# Editing a minibinder against a PIN-family toxin

The target is a putative PIN-family toxin component of a toxin-antitoxin system, or one domain of it: MIRAVIDTNIIISGLFWRGLPKQVFEAVIEGRFVALTSQALLDELYDALNQNKFAANFAAIEMTADRFMNRYGTIVEQVESSEVPFDVIRDPKDRAVLGCAIGGNADCIVSGDKDLLVLKSYEGIPILTAAQFLQRLEET

The starting design is a 65-residue minibinder: GFSGLTKKQKQFLIKQLLKPFNKSAESYNILKAEGNKDAETLRKMKMFQRKASSFFFTIFDIRTA

Predicted complex (target, then binder):
């Protein structure tokens, strides 16, 4: 089964909006692959979901960030992250994605972030768009 | 309960729940965007909200069984 790290923005986009990020999020929910995470990525997701701009989206399903995270945490695999040098990429959120992938022995990383995508791979781990990842899921 | 289901059976059930989940959440959002605040509209909104929540949390119950 594919083991993948999903960039936080894809999870947020997939939770609230239509499109390819929603298909990635639904694949997490369905258990079509192993979604890897770390404490840093869970903290980033929690902080993002607590922003006021998502209150209306949560109201539609009678949800809070706390209730969502309690359930989401039961279906993802939390791993111990590896250190990533800051000269690889400047954004600490992007380094957290890379560190989770290395620490969790990920098969791939899924992101829409240009700074991650321009790397193409990190230490042998390919960095894919949502479209590329969904195509890979269809092949397995 | 959902214990005893195979992984593929769980994935199939979850896929069947995603459609009514999305439909219930969409119905709530449509009524909210229309802005009608009469008692019947608010009651329908609450009904769709509760349905969407129920479908969403049932999916996690299946996933973790």
């Amino acid at each position: 089964m594919i083991r993948a790290v999903i960039d936080t923005n894809i999870i947020i986009s997939g939770l609230f909006w239509r499109g390819l990020p929603k298909q990635v999020f639904e694949a997490v929910i369905e258990g079509r692959f192993v979604a890897l995470t770390s404490q840093a990525l869970l903290d980033e997701l929690y902080d993002a979901l607590n922003q006021n701009k998502f209150a209306a989206n949560f109201a539609a399903i009678e949800m809070t960030a706390d209730r969502f995270m309690n359930r989401y945490g039961t279906i993802v695999e939390q791993v111990e992250s590896s250190e990533v040098p800051f000269d690889v990429i400047r954004d600490p959120k992007d380094r957290a994605v890379l560190g989770c992938a290395i620490g969790g022995n990920a098969d791939c990383i899924v992101s829409g972030d240009k700074d991650l995508l321009v790397l193409k791979s990190y230490e042998g781990i390919p960095i894919l768009t949502a479209a590329q990842f969904l195509q890979r899921l269809e092949e397995t | 309960g959902f214990s005893g289901l195979t992984k593929k059976q769980k994935q199939f059930l979850i896929k069947q729940l995603l459609k009514p989940f999305n439909k219930s959440a969409e119905s709530y959002n449509i009524l909210k965007a229309e802005g009608n605040k009469d008692a019947e509209t608010l009651r329908k909104m609450k009904m769709f909200q509760r349905k969407a929540s129920s479908f969403f949390f049932t999916i996690f119950d299946i996933r973790t069984a």

The site is mostly helical. One stretch of the target runs from K22 to E30, with G31 in the following loop. Another runs from A59 through a loop at E62 and M63 to R67, F68, R71 and I75. The binder meets them with two helices.

Every structure and binding effect described here is a computational prediction, not a measurement. Each step edits the baseline, meaning the best design so far, and is compared with it.

## Step 1: L18F

Binder L18, in helix 1, lies against target E26 and E30. Is the L18F variant predicted to be a stronger binder?

Yes, stronger, and it becomes the baseline. F18 touches target E26 and I29, and its broad ring probably covers this helix surface better. The gain comes despite helix 2 losing a few contacts, including a hydrogen bond from binder R63 to the target's I75 backbone.

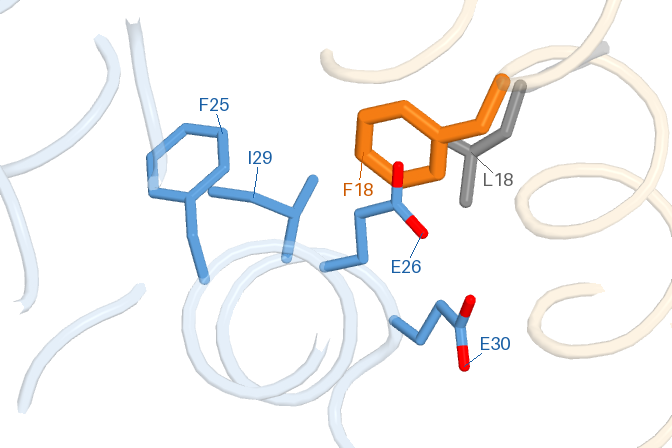
L18F beside target F25, E26, I29 and E30, with the old side chain gray, the new one orange and target residues blue. Dashes in these pictures mark polar contacts in a single prediction; the text goes by what most predictions agree on, which may be fewer bonds.

## Step 2: K46Y+R63P

In helix 2, binder K46 forms a salt bridge with target E62, while binder R63 hydrogen-bonds to the target's I29 backbone and touches I75. Should K46Y+R63P go into affinity maturation?

No; it is predicted to undermine binding severely, and no reliable pose emerges. Tyrosine cannot keep the salt bridge, and proline lacks arginine's donors and tends to break helices. Either edit could be responsible.

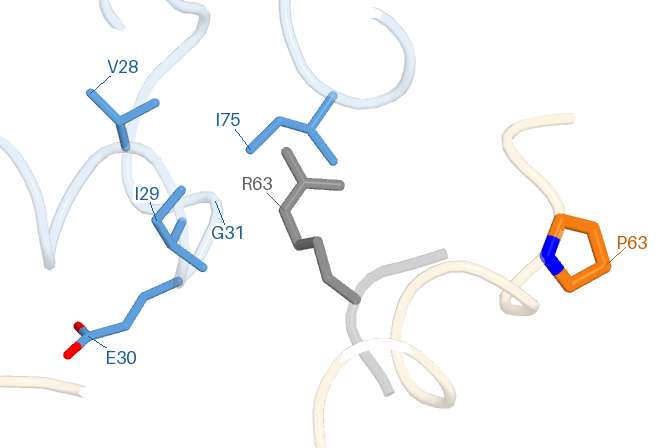
R63P, laid onto the baseline's pose, near target V28, I29, G31 and I75.

## Step 3: N29F+F60L

Binder N29, in helix 1, grazes target A60. Binder F60, in helix 2, rests on target I29, R71 and I75. Should N29F+F60L be considered a downgrade?

No, it is a predicted upgrade, and both edits are kept. F29 covers target N57 and A60, while L60 retains I29 and R71. The ring may add useful nonpolar contact and the leucine may let helix 2 settle, but their contributions cannot be separated.

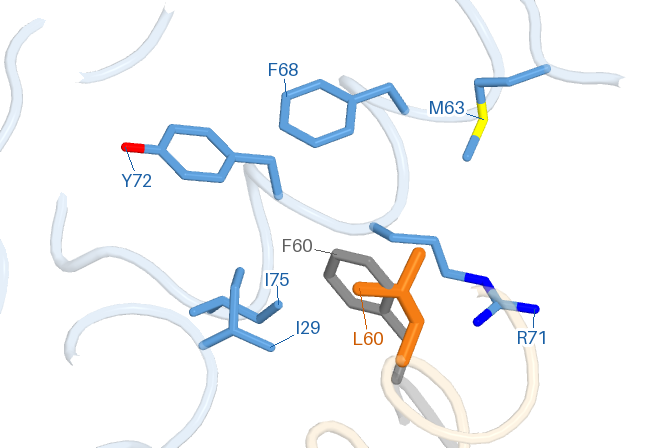
F60L among target I29, F68, R71 and I75.

## Step 4: F56L

Binder F56, in helix 2, nestles among target L15, F25, I61, M63 and F68. Does the F56L variant bind more strongly in the prediction?

No, it is much weaker. Of those partners, L56 keeps only M63, and new contacts from helix 1 do not compensate. Leucine is still hydrophobic, so the likely problem is that it is too small to fill this pocket.

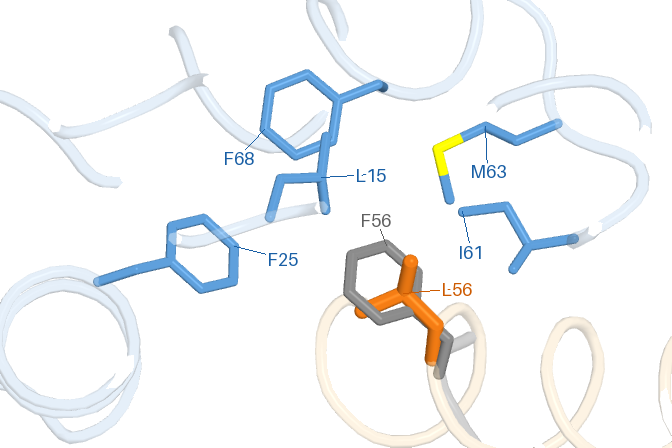
F56L among target L15, F25, I61, M63 and F68.

## Step 5: F57W+T64Y

In helix 2, binder F57 leans on target M63 and R67, and binder T64 on target I75. Does F57W+T64Y belong in affinity maturation?

No; modelled binding suffers badly. W57 keeps both partners and adds target R71, while Y64 shifts to T74. These contacts do not explain the drop, and neither edit can be singled out.

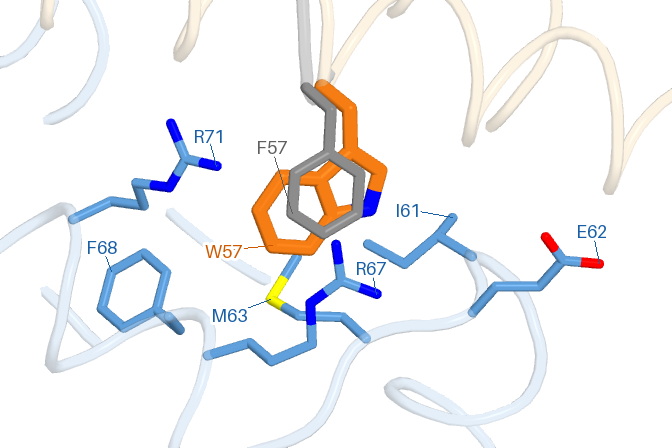
F57W beside target M63, R67 and R71.

## Step 6: F18Q+F56H

Binder F18 covers target E26 and I29, and binder F56 fills the hydrophobic pocket. Is F18Q+F56H a downgrade?

Yes, a large predicted downgrade, with no dependable placement on the target. Both edits put polar groups against nonpolar surface, which plausibly costs packing, though the share of each is unknown.

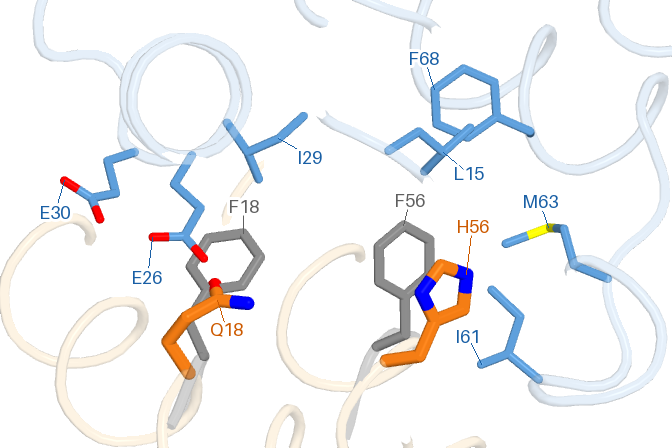
F18Q+F56H, laid onto the baseline's pose, with target L15, E26, I29, I61, M63 and F68.

## Step 7: F18M+R63I

Binder F18 and R63 both touch target I29, with R63 also bonding to its backbone. Is the F18M+R63I variant expected to bind more tightly?

No, far more weakly, and its position is uncertain. Methionine gives up the flat ring, and isoleucine's side chain cannot hydrogen-bond. Either loss might matter.

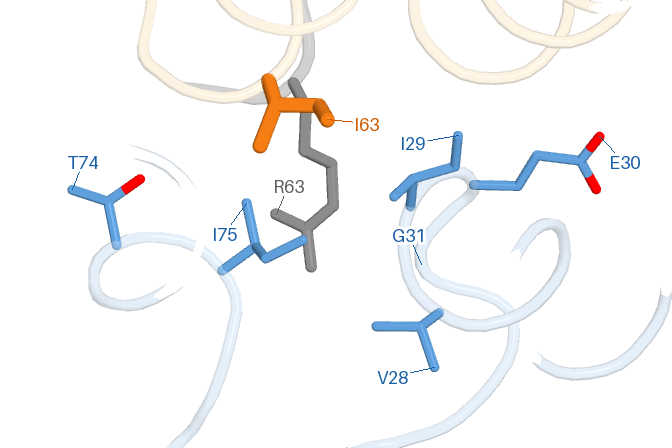
R63I near target V28, I29, G31 and I75.

## Step 8: L60R

Binder L60 sits against target I29 and R71. Should L60R go forward into affinity maturation?

No; predicted binding falls sharply, and the complex has no trustworthy arrangement. Arginine would bring positive charge next to target R71 and onto nonpolar I29, probably suiting neither.

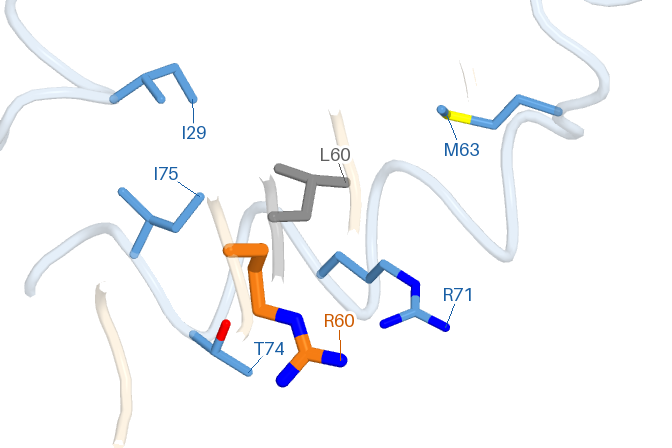
L60R beside target I29, R71 and I75.

## Step 9: R63M

Binder R63 combines packing on target I29 and I75 with a hydrogen bond to the I29 backbone. Does R63M count as a downgrade?

Yes, a steep one in the prediction, with no settled pose. This edit stands alone, so position 63 itself matters. Methionine is long and flexible but has no side-chain donor, suggesting that arginine's charged, hydrogen-bonding tip is what is missed.

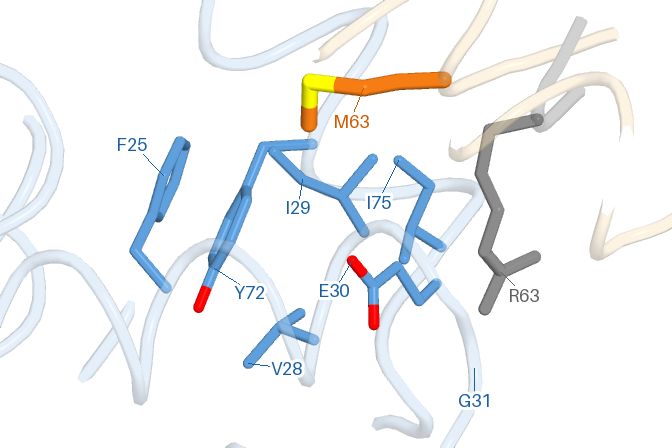
R63M near target F25, V28, I29 and I75.

## Step 10: I14E+R63P

Binder I14, in helix 1, touches target E30, and binder R63 holds the target's I29 backbone. Is I14E+R63P computed to be a stronger binder?

No, much weaker, and it finds no convincing fit. E14 could be repelled by target E30, but losing R63 may be enough by itself.

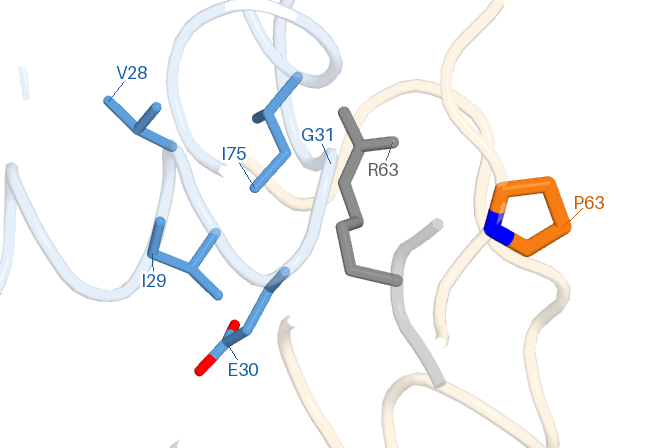
R63P, laid onto the baseline's pose, beside target I29, E30, G31 and I75.

## Step 11: R63Y

Binder R63 reaches target I29 and I75 near the end of a target helix. Should R63Y enter affinity maturation?

No; it is expected to harm binding greatly, and its placement is unreliable. Tyrosine can donate a hydrogen bond, but its rigid, neutral ring probably cannot copy arginine's reach to the backbone.

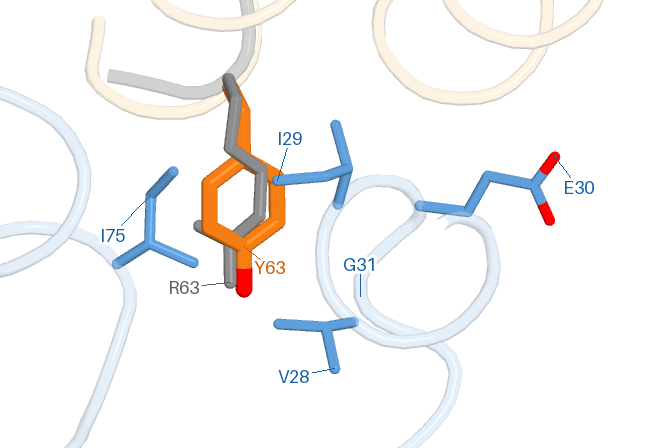
R63Y near target V28, I29, G31 and I75.

## Step 12: Q49E+A52P

In helix 2, binder Q49 hydrogen-bonds to the target's A59 backbone and touches A60 and E62. Binder A52 just brushes target A60 and I61. Is Q49E+A52P a downgrade from the baseline?

Yes, a major predicted downgrade, without a credible pose. Glutamate loses the amide donor and brings negative charge toward target E62, while proline may kink the helix. Either could account for it.

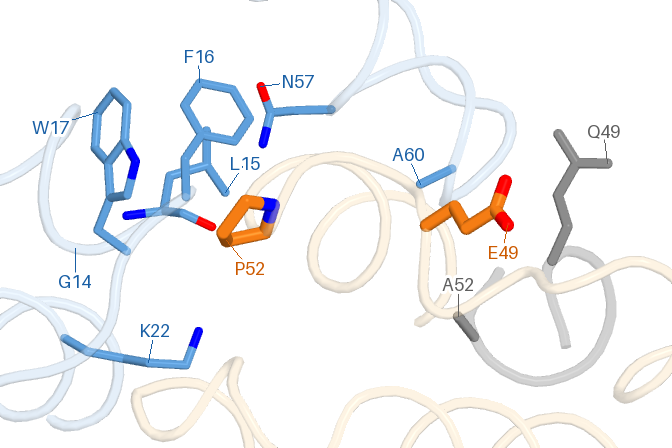
Q49E+A52P, laid onto the baseline's pose, with target L15, F16, W17, N57 and A60.

## Step 13: Y28F+R50Q

Binder Y28, in helix 1, rests on target A60, and binder R50, in helix 2, only skims target E62. Is Y28F+R50Q a stronger binder in the model?

No, far weaker, with no well-defined pose. The edits remove a hydroxyl and a positive charge, but such light contacts do not explain so large a change.

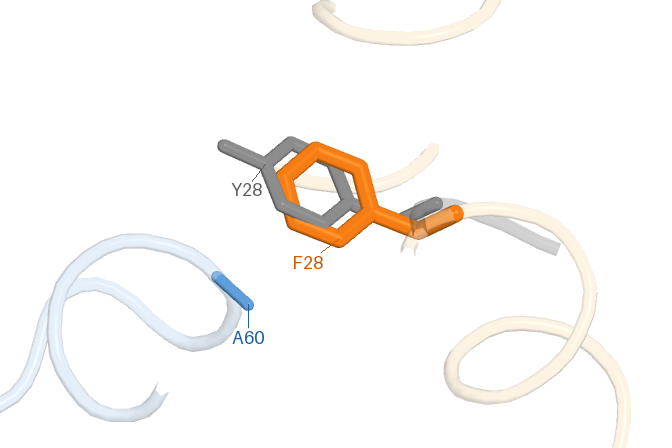
Y28F, laid onto the baseline's pose, beside target A60.

## Step 14: L60Y

Binder L60 lies between target I29 and R71. Should L60Y be taken into affinity maturation?

No; it seems to undermine predicted binding heavily. Y60 touches target R71 and I75 and hydrogen-bonds to T74, but leaves I29. Binder F56 also loses target F25, and binder D61 loses its salt bridge to R71. The hydroxyl-bearing ring may displace helix 2, costing more than the new bond returns.

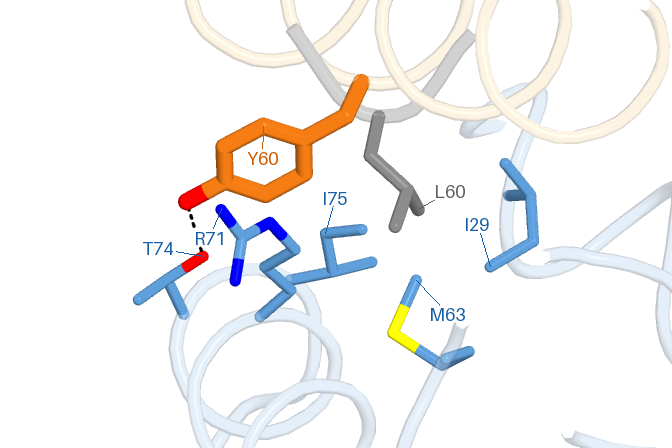
L60Y beside target I29, R71, T74 and I75.

## Step 15: Q49R

Binder Q49 bonds to the target's A59 backbone and lies along A60 and E62. Should Q49R be considered a downgrade?

Yes, the prediction is a downgrade. R49 gains a salt bridge with target E62 and touches A60 and I61, but the backbone bond goes. Binder F21 loses target I61, and binder S53 loses E62. The long side chain may crowd its neighbours despite its complementary charge.

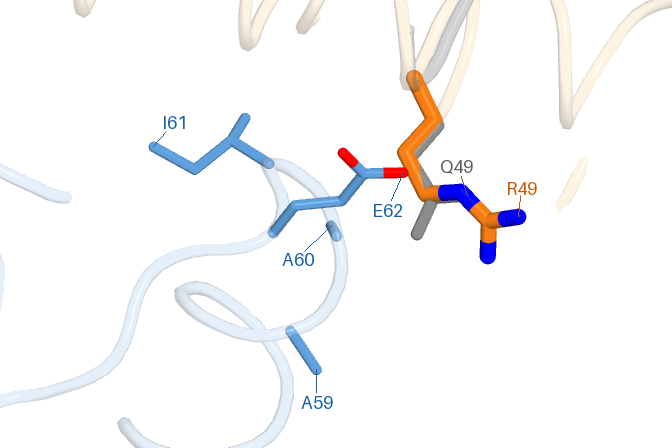
Q49R beside target A59, A60, I61 and E62.

## Step 16: E26D+Q49S

Binder E26, in helix 1, forms a salt bridge with target R18, and binder Q49 bonds to the target's A59 backbone. Is E26D+Q49S predicted to bind more strongly?

Yes, and it becomes the baseline. D26 keeps the salt bridge, while S49 touches target A60 and hydrogen-bonds to E62. Binder F56 loses target I61. A small polar residue may suit the space by the loop, though the gain could come from either edit.

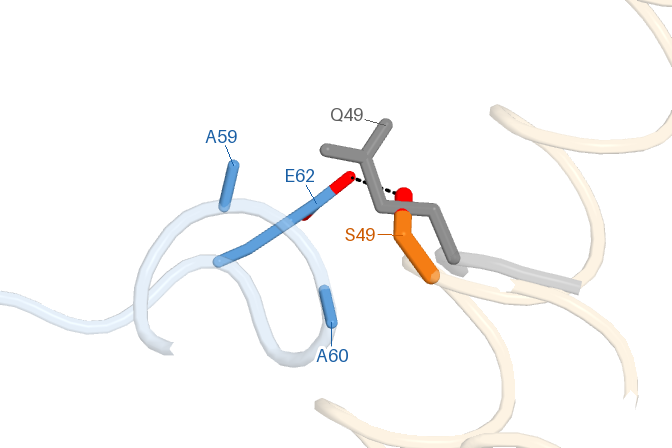
Q49S beside target A59, A60 and E62.

## Step 17: F57E

Binder F57 lies on target M63 and R67. Should F57E go into affinity maturation?

Yes; it gives a large boost to predicted binding and is carried forward. E57 forms salt bridges with target R67 and R71, so this patch apparently prefers an opposite charge to an aromatic cover. Nearby, binder S53 lets go of target I61, while binder K46 and R50 gain a salt bridge and a backbone hydrogen bond, respectively, with E62.

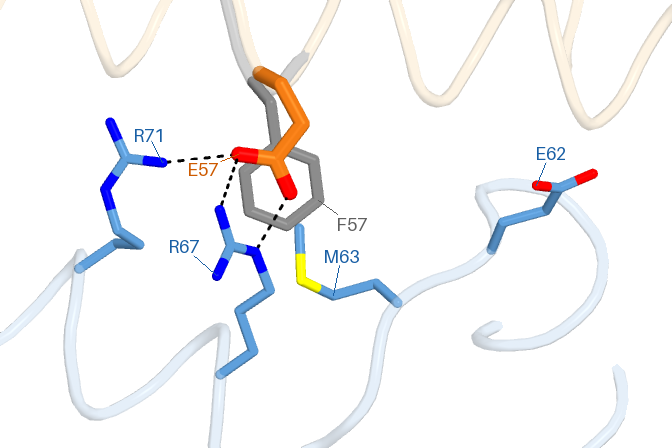
F57E with target E62, M63, R67 and R71.

## Step 18: F29I+K46Q

Binder F29 covers target A56, N57 and A60, and binder K46 pairs with target E62. Is F29I+K46Q a downgrade?

No, it is essentially a lateral move in the prediction, and the baseline stays. Binder I29 keeps only target A60, and Q46 hardly reaches E62. New contacts from binder Y28 to target A59 and binder K32 to target A56 may make up the difference.

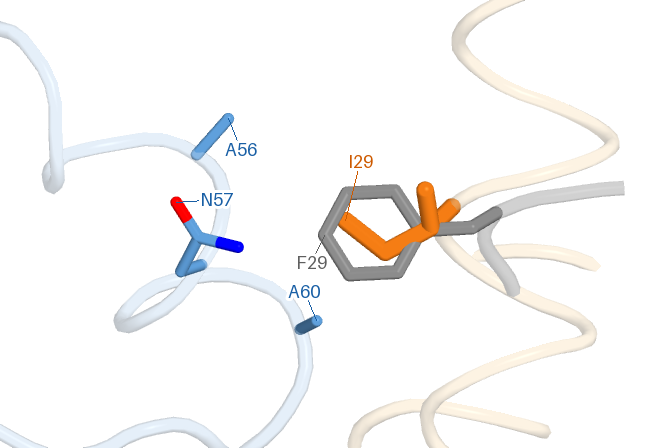
F29I beside target A56, N57 and A60.

## Step 19: S49Q+R63Q

Binder S49 hydrogen-bonds to target E62, and binder R63 to the target's I29 backbone. Is S49Q+R63Q expected to be a stronger binder?

No, much weaker. Q49 regains the target's A59 backbone, but binder R50 loses its bond to E62. Q63 touches only target I75 and makes no bond to I29. Steps 9 and 11 make the loss of arginine the likelier cause, although both edits may contribute.

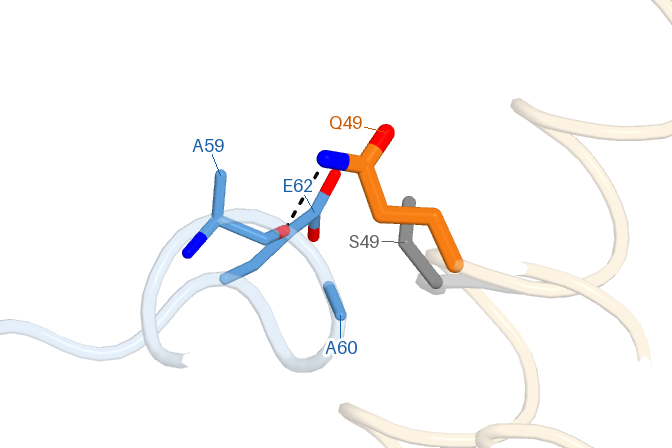
S49Q beside target A59, A60 and E62.

## The resulting design

The best design is the baseline from step 17, carrying L18F+E26D+N29F+Q49S+F57E+F60L. It is predicted to bind far better than the start, and its interface is modelled with confidence.

Its sequence is: GFSGLTKKQKQFLIKQLFKPFNKSADSYFILKAEGNKDAETLRKMKMFSRKASSFFETILDIRTA

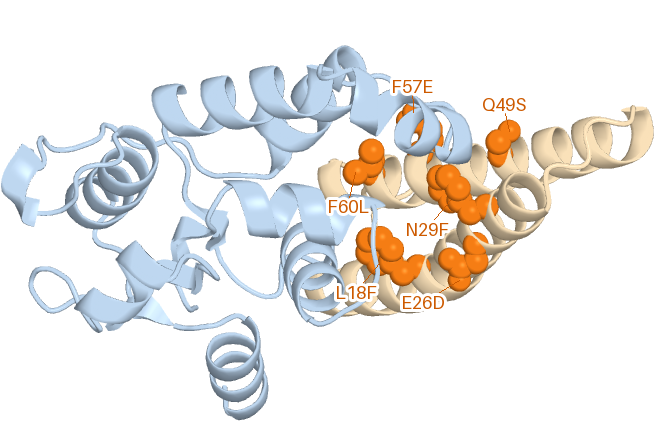
The final complex, with the target pale blue, the binder pale orange and side chains that differ from the start as orange spheres.

## What this target wants

The predictions favor a hydrophobic center with well-placed charges around it. At binder position 56, they favor phenylalanine in the pocket by target F25, M63 and F68. Position 18 does better with phenylalanine than leucine over target I29. Position 60 suits a moderate nonpolar residue such as leucine, adopted together with F29.

Among the charges, they favor glutamate at binder position 57, which joins binder D61 in facing the target's R67 and R71 patch. They also favor arginine at binder position 63, bonded to the target's I29 backbone, since every variant replacing it fares far worse. Binder D26 against target R18 and binder S49 against target E62 are supported only as a pair. Binder positions 29 and 46 appear more tolerant, at least when changed together.

The predictions argue against shrinking binder F56, putting arginine or tyrosine at position 60, or putting arginine at 49. Helical prolines look risky too, though none is tested alone. As steps 14 and 15 suggest, a new hydrogen bond or salt bridge may not pay if it disturbs the surrounding contacts.